The target was a bacterial phosphoribosyltransferase domain-containing protein, or possibly one domain of it: MATFWELLFNFFFPLQCINCRRLLTADNKDRVCGDCWSRIIYLNRPIDIRLSLEEIWSVAVYDGVLRKLIHQFKYKEKKYLANPLGKLMVDFVEEYLEEEKFDYIIPIPLEKARQKKRGYNQAELLARILGEAVNKPILTNLVERRKKTKPQFELNKKERFENLSGAFEISESVKEDVATIAGKTVLLLDDLATTGATLDECAKTLKRAGVSEVYALVLAHGI

The starting binder was a nanobody of 122 residues: QVQLQESGGGLVQAGGSLRLSCAASGNGVEINLMGWYRQAPGKEREFVASIYRNGRAYYADSVKGRFTISRDNAKNTVYLQMNSLKPEDTAVYYCAVKAISIDSRVTAYTYWGQGTQVTVSS

Predicted structure:
Amino acid sequence: MATFWELLFNFFFPLQCINCRRLLTADNKDRVCGDCWSRIIYLNRPIDIRLSLEEIWSVAVYDGVLRKLIHQFKYKEKKYLANPLGKLMVDFVEEYLEEEKFDYIIPIPLEKARQKKRGYNQAELLARILGEAVNKPILTNLVERRKKTKPQFELNKKERFENLSGAFEISESVKEDVATIAGKTVLLLDDLATTGATLDECAKTLKRAGVSEVYALVLAHGI
Amino acid sequence: QVQLQESGGGLVQAGGSLRLSCAASGNGVEINLMGWYRQAPGKEREFVASIYRNGRAYYADSVKGRFTISRDNAKNTVYLQMNSLKPEDTAVYYCAVKAISIDSRVTAYTYWGQGTQVTVSS
């Protein structure tokens, strides 16, 4: 039963959809109304990008509602979006991917400065939800970012690939885990891909370390 | 490209039930999301319910507990079971289908039915 203060607060500060501002019932834990959820369109084919990965999958079209949710997910007060967005990934894997295809899930590491400012890595939050749901281990410490690079939004397409060359390395603290992944298949996980350069560099790093096959899953692919 | 065949509307007394159907057909596309919207005279078109291929469904708050959406993926047909109908449910109901080209995974198109009248008398 809601306390007096909760009832008074809800009367003056009603719950609203993040996207369309429509009033929501108190049981809406996702902060997104059904109409707005219905605007998210799942994809059923891998992205046609020729990189060093076996396949890159996008859960949904990068458009309107999903674009806004991914943007909002970068803010600390919107961390709860990990749950509904993670459920999108779980549903996608269960419908379109076979869990037997991969042995490990690896979230793309966030730059340390951004992780400190934001307080979490979105890819890691999504990976934990997916790994729990499909009963697959995640490796959060295996790959690290190695060097400072210009922010990717300031670069053209060619500069993005050149800036990320050599951007990742296997962590010294877990080098003994490299034998565990030798010959294995991994699923790289991130919230958004554009050119795929980040995924490609992580995949190259992992393949040099002995991983056999690398797949990727993102919430959306931006053009 | 996508053709929609709607049926099931009509006149019903308050408290009654109706079942709407919408069959989608088309080549070269995958039917991703199917659903229903409605528009009463002088009002904006509003969301009623939708359902994805995997069975995940969403409802407008005004119809939760009274309406049930379902689909038959083999027939590409969506159904809306409307129970406990109220006069305020009176509207033209439009089938809406979102489809993705089999050759293109980036663009989704929305197709609309012509609408079917539902009238709930008091």
């Amino acid at each position: 039963m809601a306390t007096f203060w909760e009832l008074l607060f809800n009367f003056f500060f009603p719950l609203q959809c993040i996207n369309c501002r429509r009033l929501l019932t108190a049981d809406n834990k996702d902060r997104v109304c059904g109409d707005c959820w219905s605007r998210i369109i799942y994809l059923n084919r891998p992205i046609d990008i020729r990189l060093s990965l076996e396949e890159i999958w996008s859960v949904a079209v990068y458009d309107g509602v999903l674009r806004k949710l991914i943007h909002q997910f970068k803010y600390k007060e919107k961390k709860y979006l990990a749950n509904p967005l993670g459920k999108l990934m779980v549903d996608f894997v269960e419908e379109y991917l076979e869990e037997e295809k991969f042995d490990y899930i690896i979230p793309i590491p966030l730059e340390k400065a951004r992780q400190k400012k934001r307080g979490y890595n979105q890819a890691e939050l999504l990976a934990r939800i997916l790994g729990e749901a499909v009963n697959k281990p995640i490796l959060t410490n295996l790959v690290e970012r190695r060097k400072k690079t210009k922010p990717q939004f300031e670069l053209n397409k060619k500069e993005r690939f050149e800036n990320l060359s050599g951007a990742f390395e296997i962590s010294e603290s877990v080098k003994e885990d490299v034998a565990t992944i030798a010959g294995k298949t991994v699923l790289l996980l991130d919230d958004l891909a554009t050119t795929g350069a980040t995924l490609d560099e992580c995949a190259k790093t992992l393949k040099r370390a002995g991983v056999s096959e690398v797949y990727a899953l993102v919430l959306a692919h931006g053009i | 490209q996508v053709q929609l065949q709607e049926s099931g509307g009509g006149l019903v007394q308050a408290g009654g039930s109706l079942r709407l159907s919408c069959a989608a057909s088309g080549n070269g596309v995958e039917i991703n999301l199917m659903g229903w919207y409605r528009q009463a005279p002088g009002k904006e078109r509003e969301f009623v319910a939708s359902i994805y291929r995997n069975g995940r469904a969403y409802y407008a708050d005004s119809v939760k507990g009274r309406f049930t959406i379902s689909r038959d993926n083999a027939k590409n047909t969506v159904y809306l079971q409307m129970n406990s109908l109220k006069p305020e449910d009176t509207a033209v109901y439009y089938c809406a289908v979102k489809a993705i080209s089999i050759d293109s995974r980036v663009t989704a198109y929305t197709y609309w039915g012509q609408g079917t009248q539902v009238t709930v008398s008091s």

The site centred on target residues G34 to R45, which run from a helix into a loop, and extended to a helix bearing the acidic D91 and E95. The nanobody met this surface with all three of its CDR loops and part of its framework. Numbering is sequential along each chain and follows no antibody scheme.

All structures and binding effects described here were computed, and only experiments could confirm them. Each candidate carried one or two substitutions in the binder and was compared with the best design so far, from which it was made.

## Candidate 1: Y58V

In CDR2, Y58 rested against target G34 and W37. With valine in its place, the candidate scored far below the starting design, and no reliable binding arrangement was predicted. Valine is short and branches near the backbone, so it probably could not cover the helix surface that the flat tyrosine ring had reached.

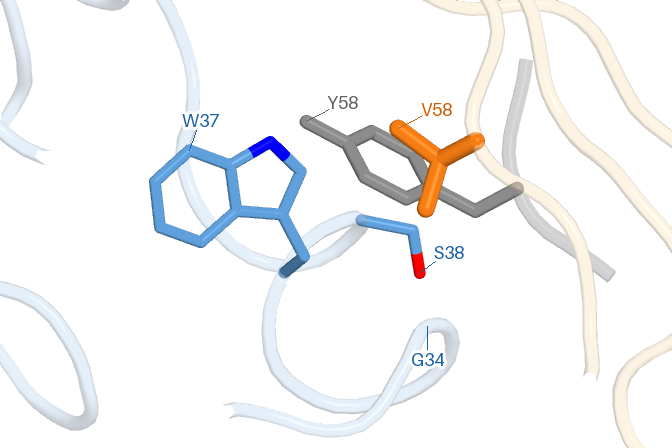
Y58V beside target G34, W37 and S38, with the old side chain in gray, the new one in orange and target residues in blue. The close-ups each come from a single predicted structure, whose polar contacts are dashed; the text counts only contacts that most of the models share.

## Candidate 2: E30R and R105I

E30R replaced a CDR1 glutamate that hydrogen-bonded to target N44. R105I replaced a CDR3 arginine that bonded to the backbone of target R45 and P46 while lying near the positive charge of R45. The pair came out far behind in the prediction. The complex was too uncertain for new contacts to be read, and this comparison could not assign the loss to either substitution.

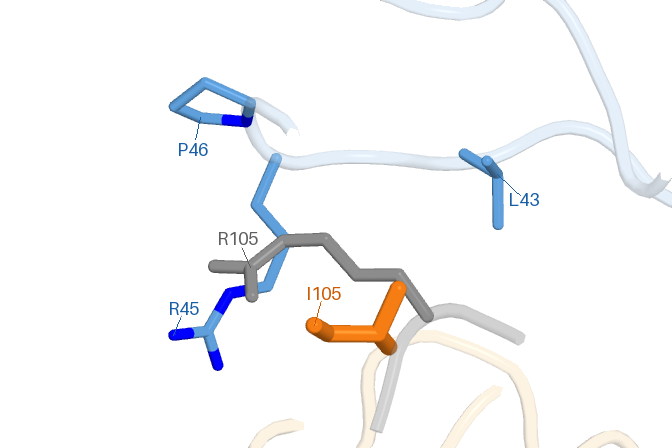
R105I with target L43, R45 and P46.

## Candidate 3: E30R and V106Y

Here E30R, again altering the partner of target N44, was combined with V106Y, which enlarged a CDR3 residue touching target I223. This candidate scored far below the start and could not be placed on the target with confidence. Two losses sharing E30R cast suspicion on the charge reversal, although the bulky tyrosine might also have crowded the interface.

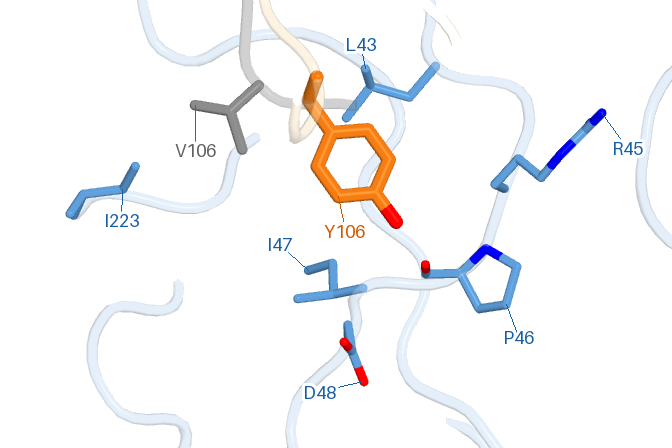
V106Y laid onto the earlier design's pose, near target L43, R45, D48 and I223.

## Candidate 4: S50G and Y52E

Both substitutions fell in CDR2. S50 had hydrogen-bonded to target S38, while Y52 had bonded to the backbone of target W37 and I40 and leaned against I40 and Y42. Changing them to glycine and glutamate put the candidate far behind in the prediction, with no dependable model of the complex. Glycine has no hydroxyl to offer, and glutamate exchanges a ring for a charge, so either could have been responsible.

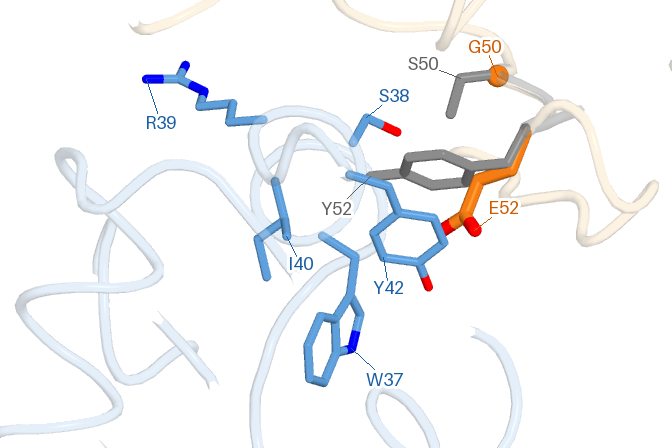
Y52E and S50G laid onto the earlier design's pose, with target W37, S38, I40 and Y42.

## Candidate 5: Y52K

Y52K changed only the tyrosine that lay against target I40 and Y42 and bonded to the nearby backbone. It scored far below the starting design, and its position on the target was unresolved. Lysine can donate hydrogen bonds, but a flexible, charged chain was probably a poor replacement for a rigid ring that held a hydroxyl in place.

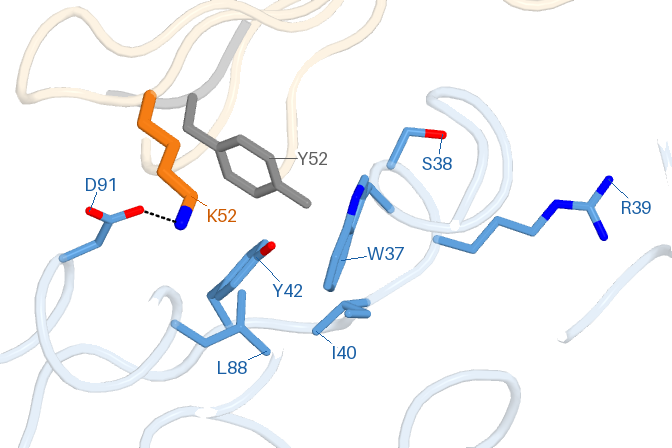
Y52K among target W37, I40, Y42, L88 and D91.

## Candidate 6: R56F and R105P

R56F replaced the CDR2 arginine that formed a salt bridge with target D91, and R105P replaced the arginine bonded to the backbone of target R45 and P46. In the prediction, the combination came out far behind. No trustworthy arrangement emerged. Phenylalanine cannot pair with an acidic side chain as arginine does, and proline may have distorted CDR3, but these effects could not be separated.

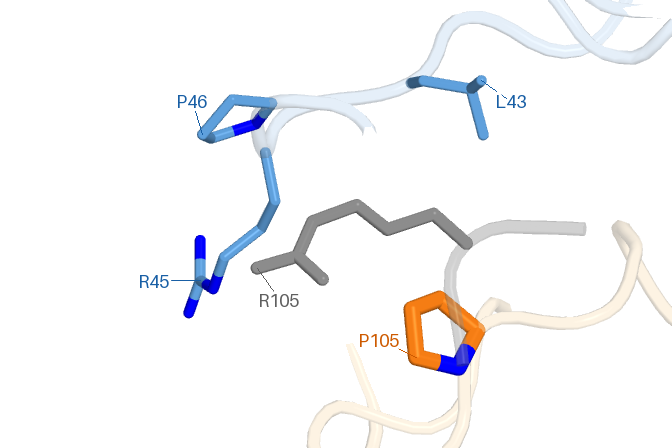
R105P laid onto the earlier design's pose, beside target L43, R45 and P46.

## Candidate 7: Y52I

Isoleucine took the place of Y52, the binder's contact with target W37, I40 and Y42. The candidate scored below the start, though the gap was smaller than with lysine. Its binding arrangement was also uncertain. An uncharged, hydrophobic residue was perhaps easier to accommodate, but it lacked the reach and the hydroxyl of tyrosine.

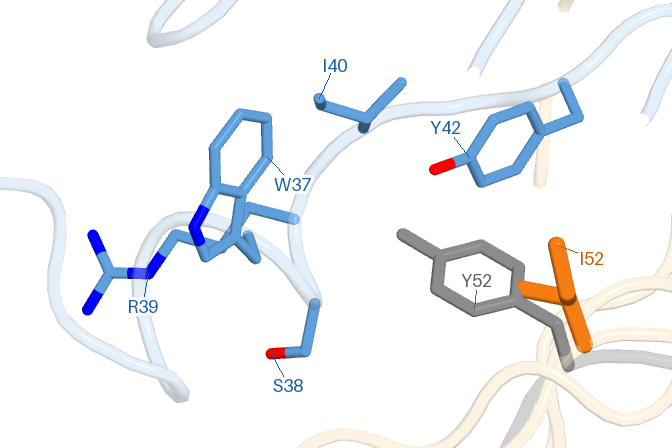
Y52I with target W37, S38, I40 and Y42.

## Candidate 8: K98R and R105I

In CDR3, K98 hydrogen-bonded to the backbone of target S38 and touched I41. K98R was paired with R105I, which removed the arginine bonded to the backbone of target R45 and P46. Together they scored far above the starting design, and both were carried forward in the new best design so far.

R98 bonded to the backbone of target I40 as well as S38 and lay against R39 and I41. I105 only grazed target R45. Nearby, binder Y52 gained a bond to the backbone of target S38 but lost its packing against I40.

Arginine's broad guanidinium group can span neighbouring carbonyls, which may have suited the end of the target helix. Removing R105 may also have relieved repulsion from target R45. Neither substitution was tested alone, so the credit belonged to the pair.

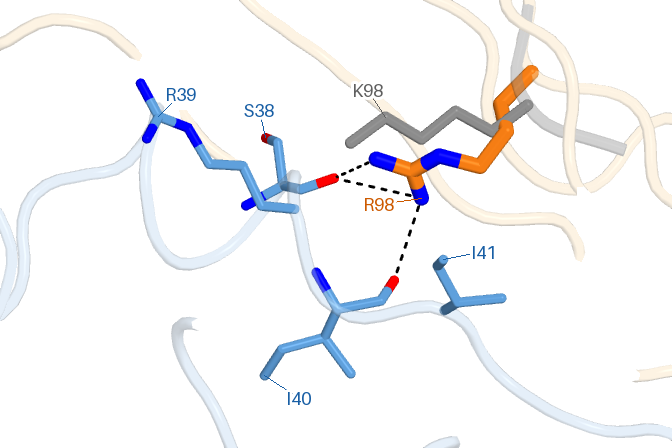
K98R with target S38, R39, I40 and I41.

## Candidate 9: E30R

E30R was now made by itself, replacing the glutamate that had hydrogen-bonded to target N44. The prediction put it far behind the best design so far and yielded no convincing complex. The longer, positive arginine probably could not reproduce the hydrogen bonding of a carboxylate. Although the background had changed, this result suggested that E30R could account for the losses in candidates 2 and 3, and it showed why a partner such as R105I should not be judged from one pairing.

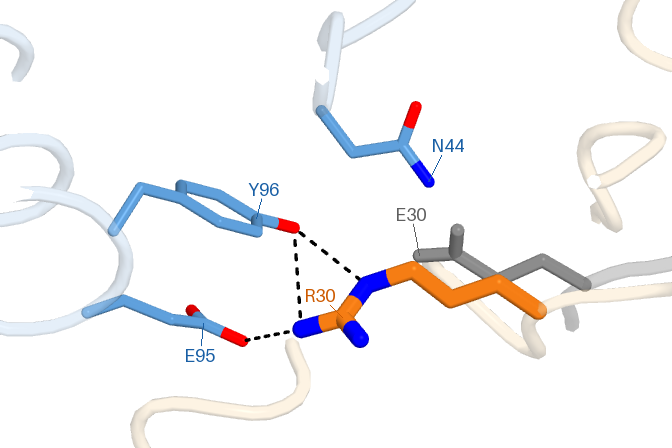
E30R near target N44, E95 and Y96.

## Candidate 10: N32M and Y52T

N32M replaced a CDR1 asparagine bonded to the backbone of target Y42. Y52T shortened the residue that by now bonded to the backbone of target W37, S38 and I40. The candidate scored far below the best design so far, with no contacts reliable enough to interpret. Earlier results made the loss of Y52 a likely cause, but methionine also lacked the amide of N32.

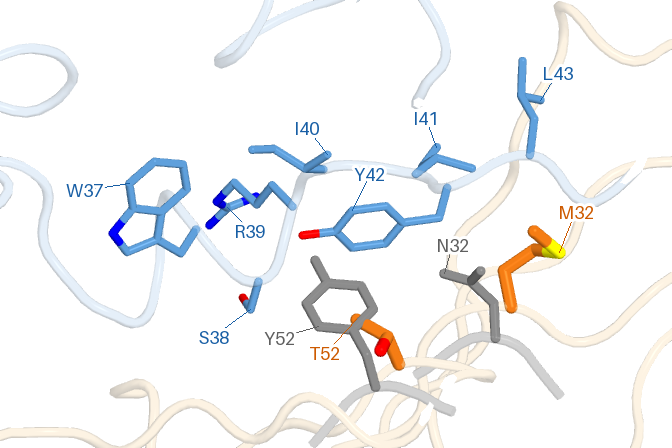
Y52T and N32M along target residues W37 to L43.

## Candidate 11: N54V

N54, in CDR2, made only glancing contact with target D91 and E95. Its replacement by valine came out ahead in the prediction, and N54V joined the best design so far. V54 settled against both target residues, and binder Y52 regained its packing on target I40. Even acidic side chains have nonpolar carbon atoms near their bases, and a compact valine plausibly fitted against these better than asparagine had.

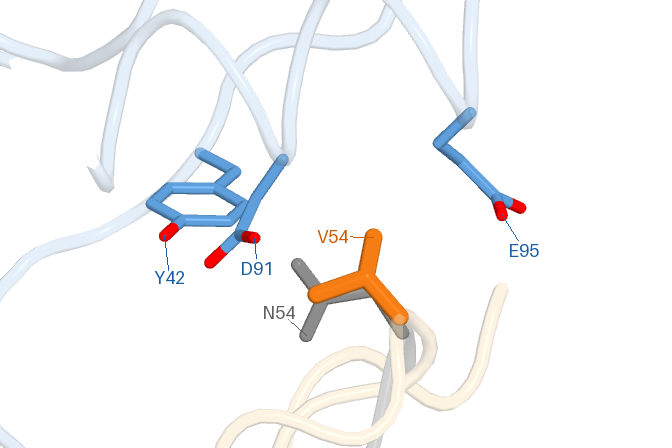
N54V with target Y42, D91 and E95.

## Candidate 12: L33I and S50T

These substitutions altered two neighbours of target S38: L33 in CDR1 rested against it, and S50 in CDR2 hydrogen-bonded to it. The pair scored below the best design so far.

I33 touched target I41 instead, and T50 contacted S38 without the hydrogen bond. Binder Y52 lost its bond to the backbone of target S38, and binder R98 lost its bond to that of I40. New packing, of binder N32 on target I41 and binder V54 on target E94, apparently did not compensate. Branching near the backbone at either changed position may have disturbed a closely fitted polar network.

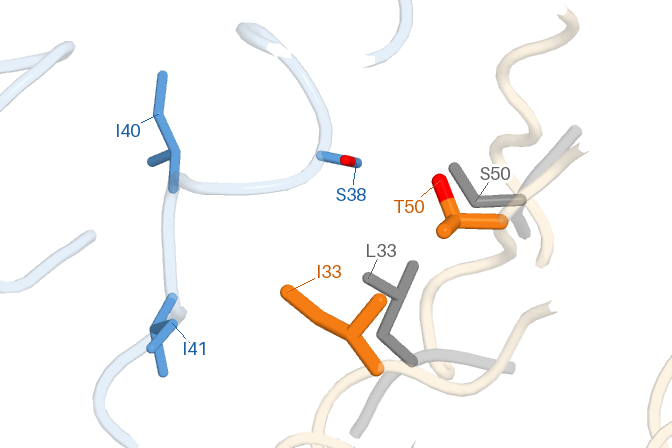
L33I and S50T beside target S38, I40 and I41.

## Candidate 13: S50R

S50R exchanged the small serine bonded to target S38 for a long, charged residue. It came out far behind in the prediction, and the binder had no well-defined placement. There was probably too little room for arginine against the target helix, consistent with the possibility that even threonine had been an awkward fit.

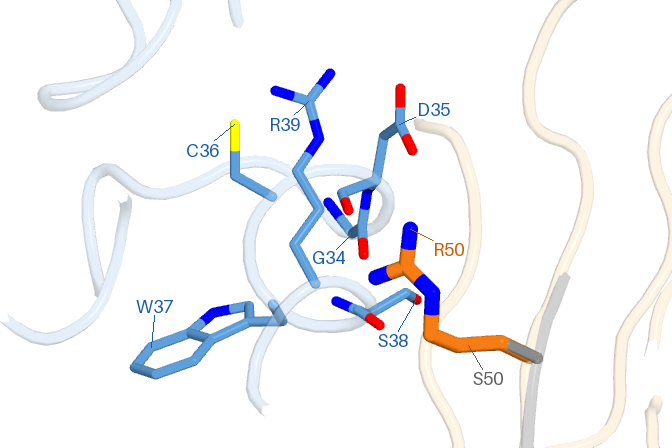
S50R laid onto the earlier design's pose, with target residues G34 to R39.

## Candidate 14: R53E and I100V

R53E reversed the charge of a CDR2 residue salt-bridged to target E95, and I100V trimmed a CDR3 residue lying against target I41. The result scored far below the best design so far.

E53 placed its negative charge near target E95. It hydrogen-bonded to target Y96, but binder E30 lost its own bond to that tyrosine. Binder V54 gained contact with Y96, while V100 scarcely reached target I41. Turning attraction into repulsion was the likeliest explanation, though a contribution from I100V could not be excluded.

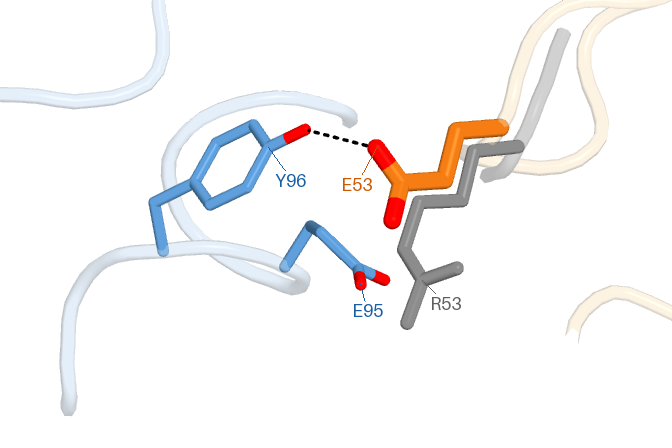
R53E with target E95 and Y96.

## Candidate 15: N32Q

In the best design so far, N32 only brushed target I40 and Y42, and its earlier backbone hydrogen bond was absent. N32Q lengthened this CDR1 side chain by one carbon while keeping the amide. The candidate came out ahead in the prediction, and the substitution was kept.

Q32 bonded to the backbone of target Y42, packed against that residue and also hydrogen-bonded to target Y96. Binder E30 now lay against Y96 and near the like charge of target E95, while binder V54 exchanged contact with E95 for target E94. The extra reach probably let the amide link the target's loop and helix, outweighing any added repulsion.

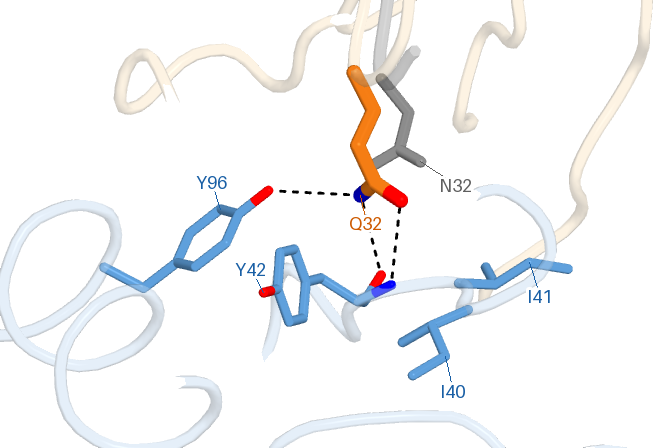
N32Q with target I40, I41, Y42 and Y96.

## The resulting design

The best design overall carried N32Q, N54V, K98R and R105I. It scored far above the start, and its interface was predicted with confidence.

Its sequence was: QVQLQESGGGLVQAGGSLRLSCAASGNGVEIQLMGWYRQAPGKEREFVASIYRVGRAYYADSVKGRFTISRDNAKNTVYLQMNSLKPEDTAVYYCAVRAISIDSIVTAYTYWGQGTQVTVSS

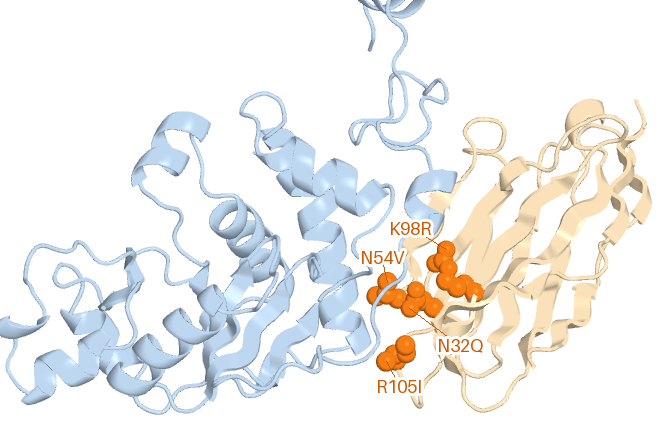
The whole final complex, with the target in pale blue, the binder in pale orange and the side chains that differ from the start as orange spheres.

The predictions favored a binder that hydrogen-bonded to the target backbone between W37 and Y42. Tyrosine at binder position 52, glutamine at 32 and arginine at 98 supplied those bonds, the arginine having been tested together with isoleucine at 105, near target R45. Around this core, the preferred design kept a small serine at 50 and leucine at 33 against target S38, and an aromatic ring at 58 over target G34 and W37. Framework residues Y37, F47 and D61 also made contact but were never varied.

At the target's acidic helix, the favored arrangement placed binder arginines 53 and 56 opposite E95 and D91, with a compact hydrophobic residue at 54. Binder position 30 fared better as glutamate, bonded to target N44 and Y96, than as arginine.

The predictions argued against replacing Y52, shrinking Y58 to valine, or putting arginine at 30 or 50. On the less direct evidence of paired substitutions, they also disfavored removing the salt bridges or adding branching near the backbone at 33 and 50.